# Fitting a helical minibinder to a spider mite thioesterase

How does a small helical protein grip a surface where greasy and polar side chains lie side by side? It has to cover the former without depriving the latter of hydrogen bonds. That is the problem posed by these strands and loops of acyl-coenzyme A thioesterase 13 from Tetranychidae, the spider mites.

Target sequence: MSTPVLSVIRTLMKKRIERDNFDKILEKVVITNAGQGKLTAEMIVGQEHSNRSQNIHGGLIATLIDVLSTLALASTDVESSPDLNNFTESASASVQLNVTYIRPVSVGQTLLIECNTLNRGRTMAYLSVDLFNKNDGKLIARGSHTKILFTKTHSE

Starting binder, 90 residues: DDDDDSENARALRAYLADPAARLQLLVSVASVLKSHLERQSARAAASGAPLLTDEELYRRVLRIIEDDFEEVNPGPLTPEEIAAIRRQFE

In silico complex, binder last:
Amino acid sequence: MSTPVLSVIRTLMKKRIERDNFDKILEKVVITNAGQGKLTAEMIVGQEHSNRSQNIHGGLIATLIDVLSTLALASTDVESSPDLNNFTESASASVQLNVTYIRPVSVGQTLLIECNTLNRGRTMAYLSVDLFNKNDGKLIARGSHTKILFTKTHSE
Amino acid sequence: DDDDDSENARALRAYLADPAARLQLLVSVASVLKSHLERQSARAAASGAPLLTDEELYRRVLRIIEDDFEEVNPGPLTPEEIAAIRRQFE
């Protein structure tokens, strides 16, 4: 089921994938829920996502954390927007991305990705992400992401 | 709703609890803010405004960090943290 916020977030994701060759590696991500600074997504791990051991590449896990937590944050902007048809993301910069790798996930298995906005201040946003193997429910990685917002206060 | 906010606050305090990680974050934030404000100052100078001095940049960056940090309640910046931030402007 798609809400208006989820639809906008899915459109933002689609635009990222269409614009940037690097982000195209995320084309198989399915965002299943978004709103109130939270986002849930799933992805089946394919060969294109794997390292030499046939497990998801650690760099891709970091990319998922970066991109999807940013979209989770964007859901708060979408919810406060007067015009959802012309919504654009605010400028921001990543300051810190931390990843703790706990378990591997093999090609053919499904990632479950849960993003949360811990706090959004005037200038700084603090985000967290947990990744699970959907097949057995086990935690595979945990991320934190700190961003600086260049929007309403500073104009970019 | 109340439980979600309390859990988020607890998670954030845990995230910022390690002094070394907190210091590294503050230095990185200061560097990014400095670069951003330098670009804004340069654009304003192209329209006739004076460039911000290093001291003015430092004070604006420190104020931004202090204001946002107070909101997340991990405690005030320590003298070591302030000194590390100031070193970004020297």

Every structure and binding effect here is a computed prediction, and nothing has been measured. Each trial makes substitutions in the current lead, which at first is the starting binder.

## The strands around target Gln96 and Met124

Problem: Trial 1 pairs A21Y with L25H. Binder Ala21 grazes target Gln96, while binder Leu25 rests on target Gln96 and Thr146. What do polar rings do here?

Solution: Predicted affinity is about the same, so the lead stays. Tyr21 lies against target Gln96, and His25 contacts target Thr146 and hydrogen-bonds to Tyr126. Binder Tyr15 loses its bond to Gln96, so gains and losses may cancel.

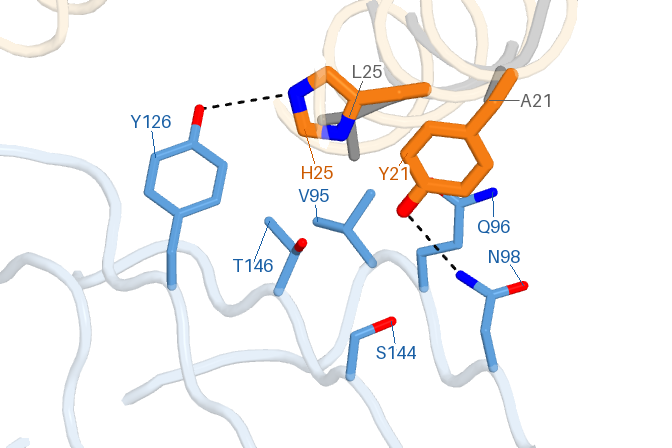
L25H and A21Y near target Gln96, Tyr126 and Thr146, with old side chains gray, new ones orange and target residues blue. Each close-up shows one of several predicted models, with close polar atoms joined by dashes; a bond that most other predictions lack is treated as absent in the text.

Problem: Trial 2 combines L12V and V29L. Binder Leu12 touches target Asn119 and Tyr126, and binder Val29 meets target Val95, Met124 and Ile148. Can they trade sizes?

Solution: The pair is predicted to destabilize the complex severely. No reliable binding arrangement emerges. A gap at position 12 or crowding at 29 could be responsible.

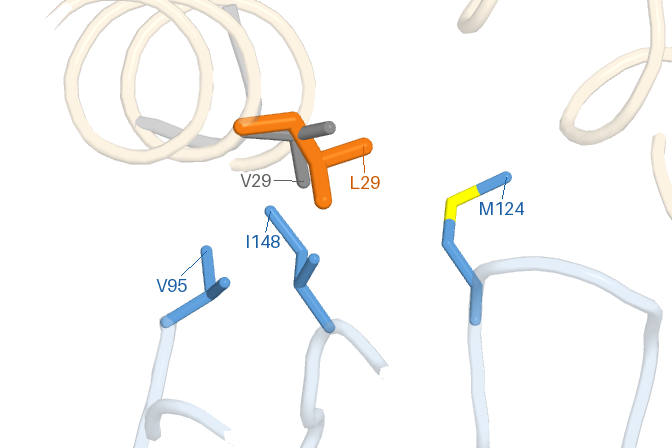
V29L beside target Val95, Met124 and Ile148.

Problem: Binder Asp68 sits against target Thr123 and Met124, hydrogen-bonding to their backbone. How does D68Q fare in trial 3?

Solution: It brings a large predicted loss, and the binder's placement becomes uncertain. A short carboxylate can accept hydrogen bonds from backbone NH groups, an arrangement that longer, neutral glutamine probably cannot reproduce.

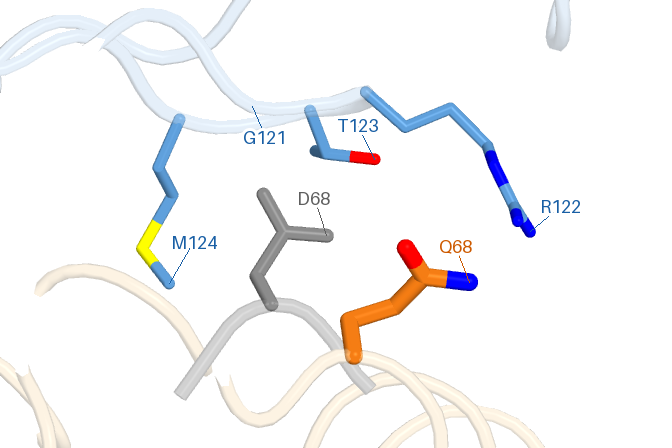
D68Q, laid onto the earlier design's pose, near target Arg122, Thr123 and Met124.

Problem: Trial 4 makes D1S and L25A. Binder Asp1 has no lasting target contact, and binder Leu25 covers target Gln96 and Thr146. What follows from shrinking both?

Solution: The modelled interaction gets much weaker, with no dependable docking position. Lost packing at position 25 is the likelier cause, although the two effects are not separated.

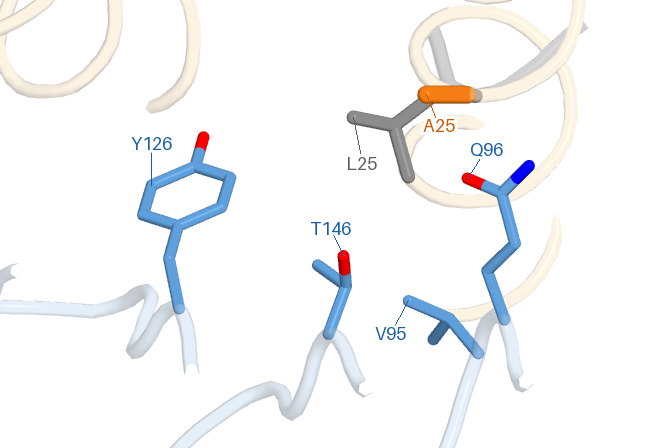
L25A near target Gln96 and Thr146.

Problem: Trial 5 tries L25T with V32W. Binder Leu25 lies over target Gln96 and Thr146, and binder Val32 over target Val95 and Ile148. How does redistributing bulk along helix 2 play out?

Solution: Predicted affinity is lower. Thr25 hydrogen-bonds to target Gln96 but leaves Thr146, while Trp32 extends its contacts to target Ala93 and Phe150. The new interactions may not repay the loss of leucine, or tryptophan may fit awkwardly.

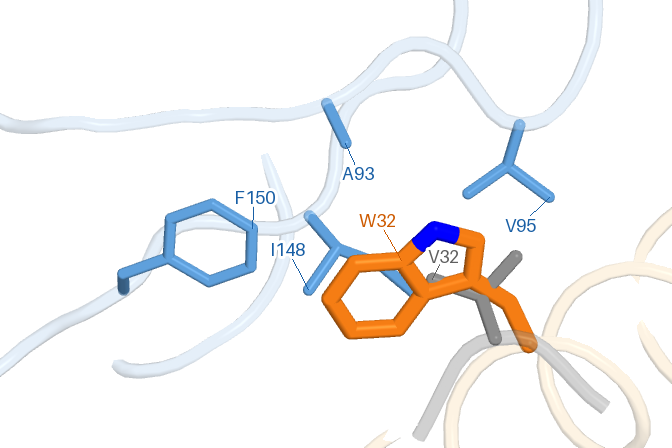
V32W among target Ala93, Val95, Ile148 and Phe150.

Problem: Binder Leu16 only brushes target Tyr126, as binder Ile65 does target Met124. What happens when trial 6 makes them polar with L16Q and I65R?

Solution: Together they are predicted to impair binding. Gln16 remains marginal, Arg65 finds no steady partner, and binder Ile64 loses touch with target Thr123. The original hydrophobic residues may help hold the binder's helices in position.

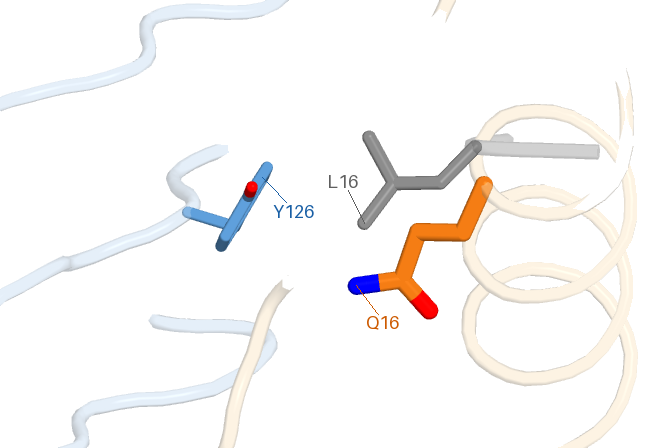
L16Q near target Tyr126, with the old binder laid onto the new pose.

Problem: Trial 7 makes L25V alone, where binder Leu25 meets target Gln96 and Thr146. Does one carbon matter?

Solution: The substitution is predicted to destabilize the complex, leaving the starting binder in the lead. Val25 scarcely reaches either target residue. This suggests that the position needs reach, which histidine has and alanine, threonine and valine lack.

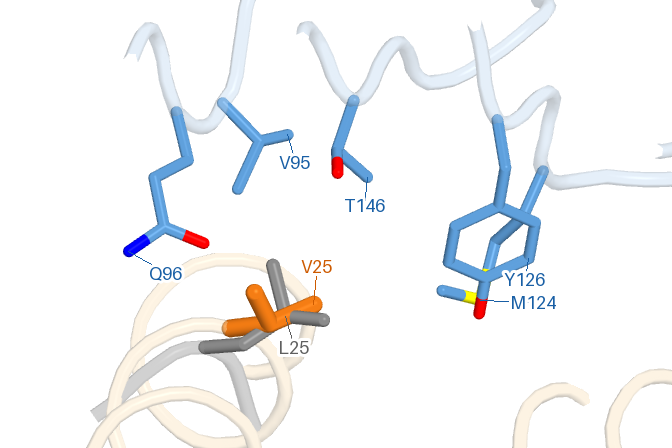
L25V facing target Gln96 and Thr146.

## Helix 1 and the loop it approaches

Problem: Trial 8 introduces A11E and Y15M. Binder Ala11 touches target Leu118. Binder Tyr15 hydrogen-bonds to target Gln96 and Thr146 and leans on Tyr126 and Ser144. What is the net effect?

Solution: The pair gives a predicted gain and becomes the current lead. Glu11 keeps the Leu118 contact, hydrogen-bonds to target Ser128 and forms a salt bridge with target Arg142. Met15 retains only target Tyr126. The added polar contacts or methionine's flexibility could explain the gain.

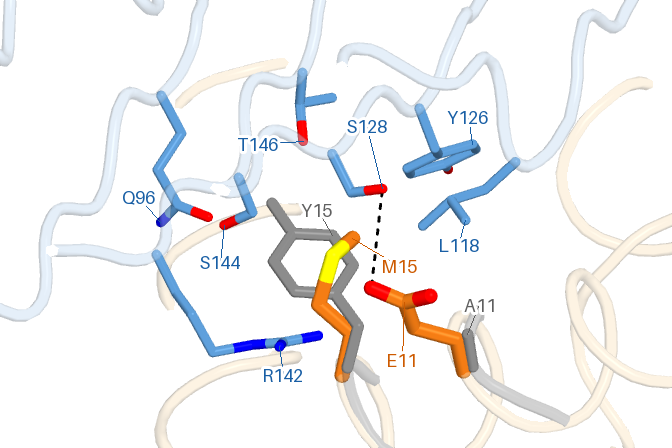
Y15M and A11E near target Leu118, Tyr126, Ser128 and Arg142.

Problem: Trial 9 combines N8M and D68Q. Binder Asn8 hydrogen-bonds to target Asn116 and touches Leu118, while binder Asp68 bonds to the target backbone from Arg122 to Met124. How does this lead respond?

Solution: Predicted affinity is far lower, and the model cannot place the binder with confidence. D68Q was enough to do this in trial 3, so little can be concluded about Met8.

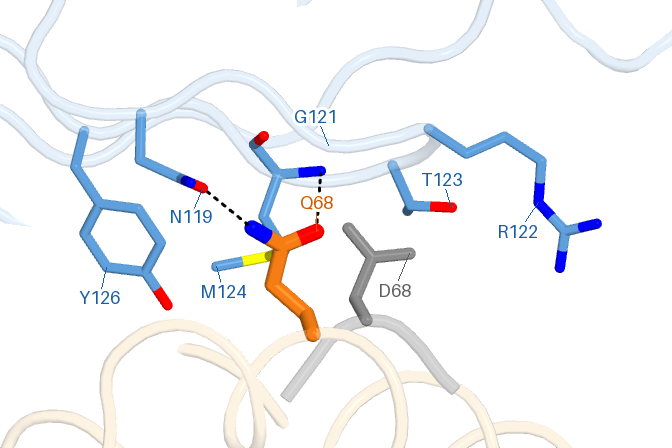
D68Q beside target Arg122, Thr123 and Met124.

Problem: Binder Glu7 has no consistent target contact. Does E7P, in trial 10, make a difference?

Solution: It is predicted to improve binding and is carried forward. Pro7 has no steady contact either, but binder Leu12 now reaches target Leu118, and binder Met15 reaches target Ser144. Proline often suits the first turn of a helix and may help position helix 1.

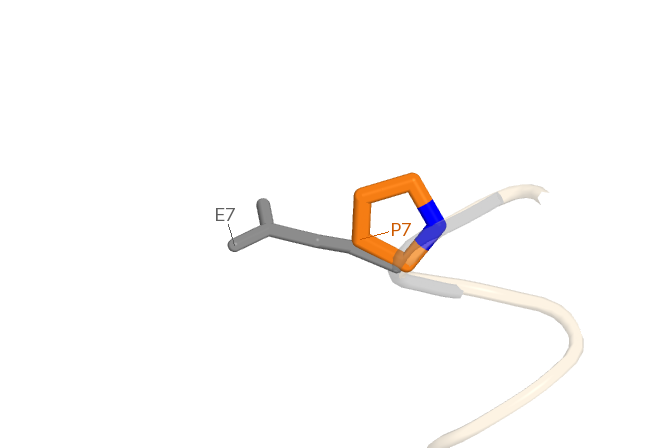
E7P, with no target residue close enough to be drawn.

Problem: Binder Leu12 now nestles among target Leu118, Asn119 and Tyr126. What does trial 11 show by trimming it with L12A?

Solution: A large predicted loss results. Ala12 merely skims Leu118 and Asn119 and no longer meets Tyr126. Leucine's length apparently fills this hollow, which would also fit the result with valine in trial 2.

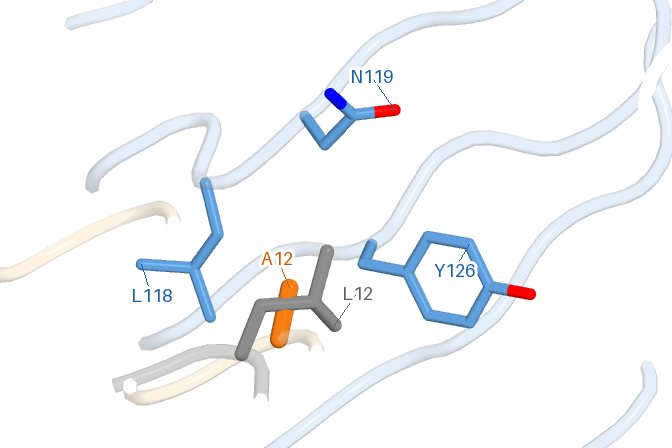
L12A near target Leu118, Asn119 and Tyr126.

Problem: Trial 12 makes L33I and E71F. Binder Leu33 contacts target Ile148, and binder Glu71 hovers by the target stretch from Asn119 to Arg122. How do an isomer and an aromatic ring fare?

Solution: The modelled interaction gets much weaker. Ile33 still meets target Ile148, and Phe71 lies against target Arg122, so contacts alone do not explain it. Removing an acid near the target's arginines may cost electrostatic attraction, or isoleucine may suit the helix less well.

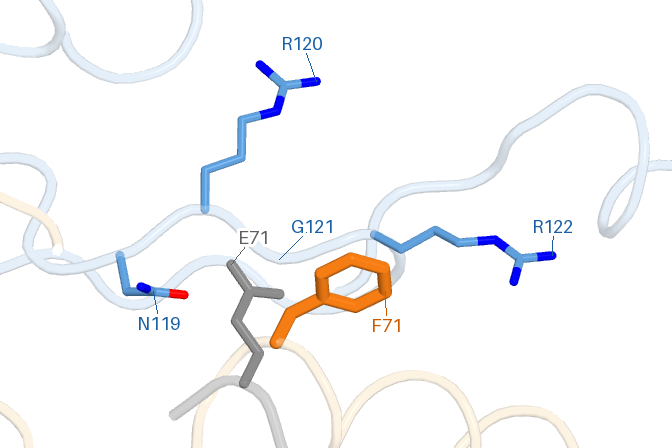
E71F beside target Asn119, Arg120, Gly121 and Arg122.

Problem: Neither binder Ala9 nor binder Glu90 holds a steady target contact. What comes of A9M and E90Q in trial 13?

Solution: They are predicted to stabilize the complex, and both join the lead. Met9 reaches target Asn119, while Gln90 remains uninvolved. Methionine plausibly extends the interface, although it is not tested alone. Binder Met15 also loses target Ser144, and binder Val29 loses target Ile148.

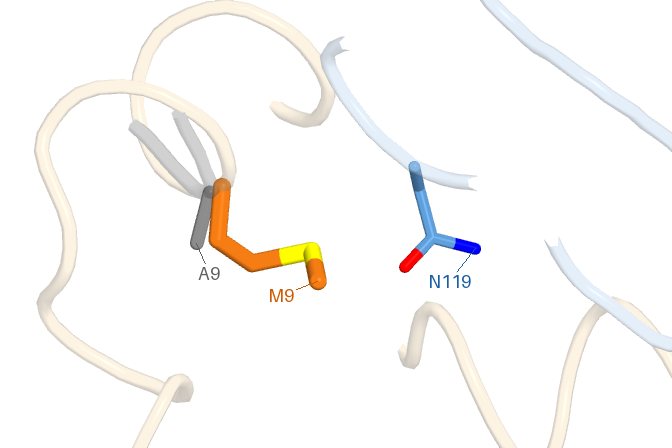
A9M next to target Asn119.

Problem: Trial 14 pairs E11S with M15V. Binder Glu11 rests on target Leu118, and binder Met15 on target Tyr126. What do shorter side chains do?

Solution: Predicted affinity drops sharply. Neither replacement keeps a steady contact, and the binder shifts: its Asn8 leaves target Asn116 and Thr117 for Ser128, Asp130 and Arg142, and its Met9 loses target Asn119. The longer pair probably keeps helix 1 aligned.

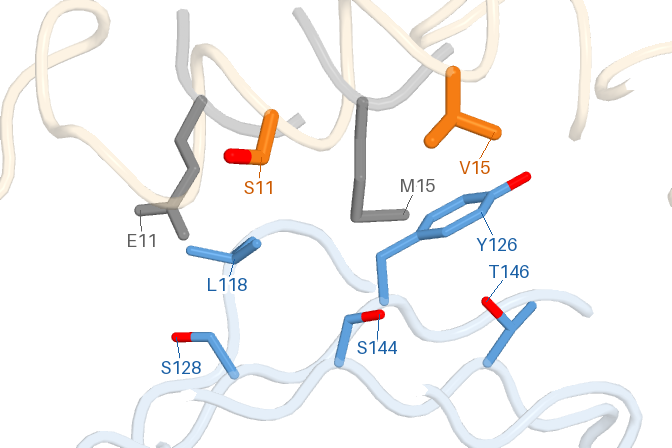
M15V and E11S near target Leu118 and Tyr126.

## Across the site, from target Phe150 to Leu118

Problem: Binder Ser28 makes only glancing contact with target Val95. What happens when trial 15 removes its side chain with S28G?

Solution: Predicted binding is essentially unchanged, and the lead keeps serine. Gly28 is just as peripheral to Val95, suggesting that the hydroxyl contributes little.

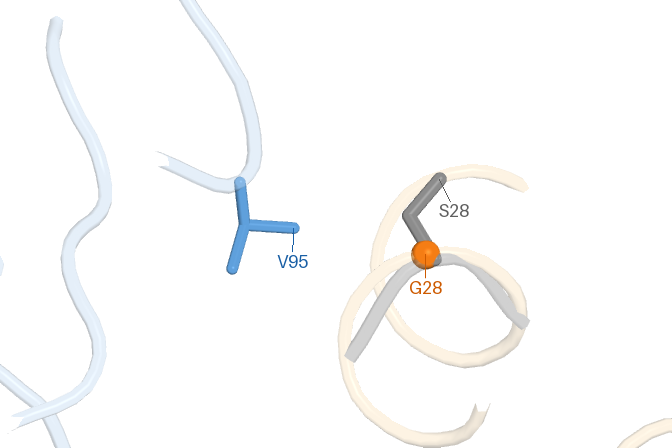
S28G near target Val95.

Problem: Trial 16 tries E11L and H36I. Binder Glu11 contacts target Leu118, and binder His36 contacts target Phe150. How do hydrophobic replacements compare?

Solution: There is no clear predicted gain or loss, so neither is kept. Both preserve their contacts, while binder Met15 gains target Leu118 and binder Val29 loses target Val95. Unless opposing effects cancel, packing may matter more than charge at position 11.

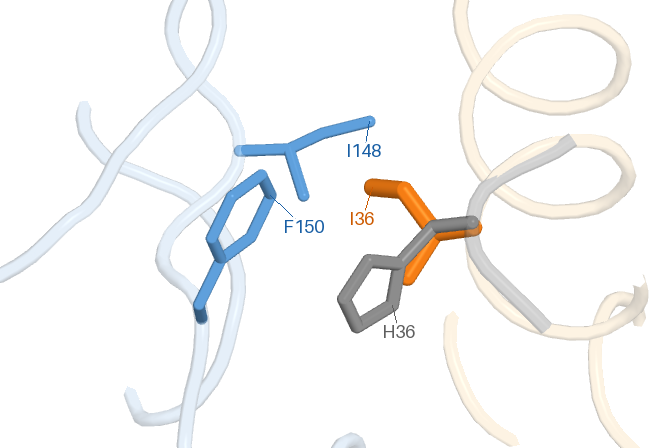
H36I near target Ile148 and Phe150.

Problem: In the current lead, binder Leu16 has no persistent target contact. What does L16W do in trial 17?

Solution: It is predicted to impair binding. Trp16 reaches target Tyr126, but binder Leu12 loses target Leu118. Considering the glutamine in trial 6 as well, leucine may offer the right size and hydrophobicity to support its neighbors.

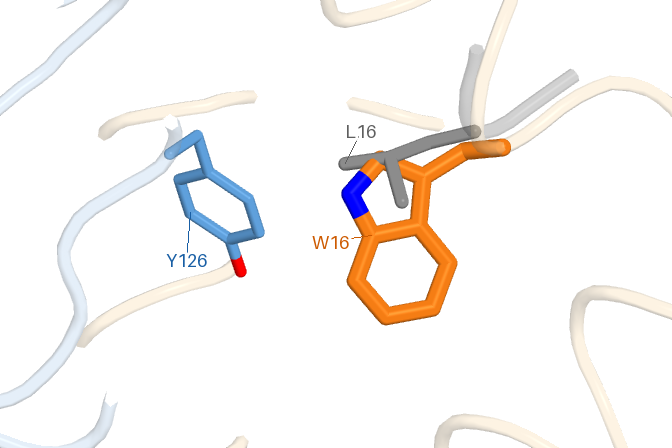
L16W beside target Tyr126.

Problem: Trial 18 makes N8F and L25F. Binder Asn8 hydrogen-bonds to target Asn116 and the Thr117 backbone and touches Leu118. Binder Leu25 sits on target Gln96 and Thr146. What does a phenyl ring at each position do?

Solution: The pair is predicted to destabilize the complex greatly. Phe8 meets target Leu118 and Ser144 without the hydrogen bonds, and Phe25 adds target Met124. The binder moves, pulling its Glu11 and Leu12 off target Leu118. Lost polar anchoring or excess bulk could be the cause.

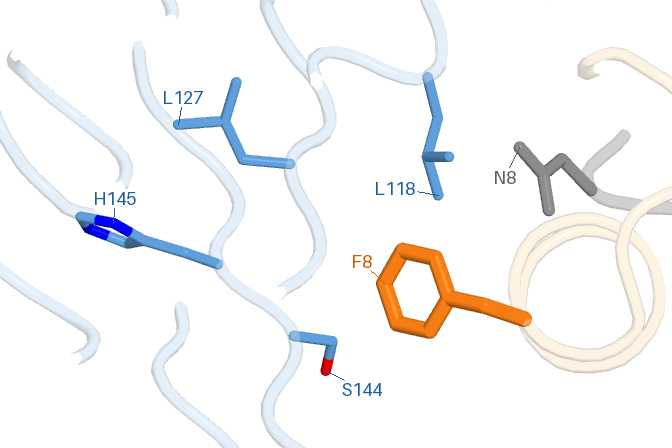
N8F near target Leu118 and Ser144, with the old binder laid onto the new pose.

## The whole interface

The best design comes from trial 13 and carries E7P, A9M, A11E, Y15M and E90Q. Its predicted affinity is far higher than the starting binder's, and its interface is modelled with confidence.

Final binder: DDDDDSPNMRELRAMLADPAARLQLLVSVASVLKSHLERQSARAAASGAPLLTDEELYRRVLRIIEDDFEEVNPGPLTPEEIAAIRRQFQ

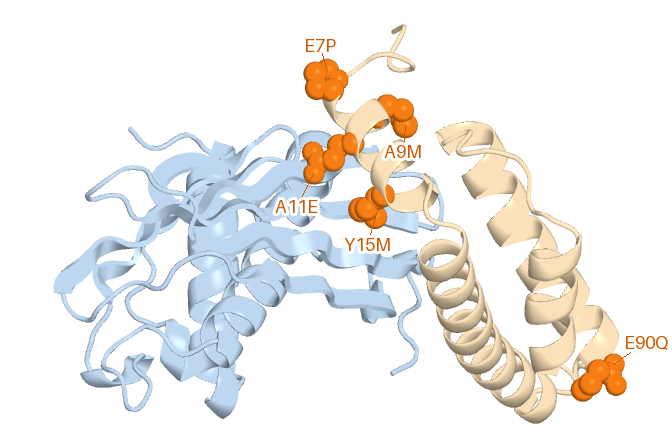
The final complex, with the target pale blue, the binder pale orange and side chains that differ from the start as orange spheres.

The predictions favor a binder whose helix 1 covers target Leu118, Asn119 and Tyr126. Leucine at binder position 12 is central, supported by longer side chains at 9, 11 and 15, proline at 7 and a hydrogen-bonding asparagine at 8. Glu11's salt bridge is absent from the final model, so its reach may count for more than its charge.

On helix 2, they favor leucine or a side chain of similar reach at 25, facing target Gln96 and Thr146. Binder Val29, Val32 and Leu33 cover target Val95, Met124 and Ile148, while histidine or possibly isoleucine at 36 meets target Phe150. On helix 3, they favor keeping the short, acidic Asp68, which in the final model lies against target Met124 and hydrogen-bonds to Tyr126.

The predictions argue against shortening binder Leu12 or Leu25, putting glutamine at 68, or adding large aromatics simply to gain contacts. None of the variants that introduce such a ring is predicted to improve binding.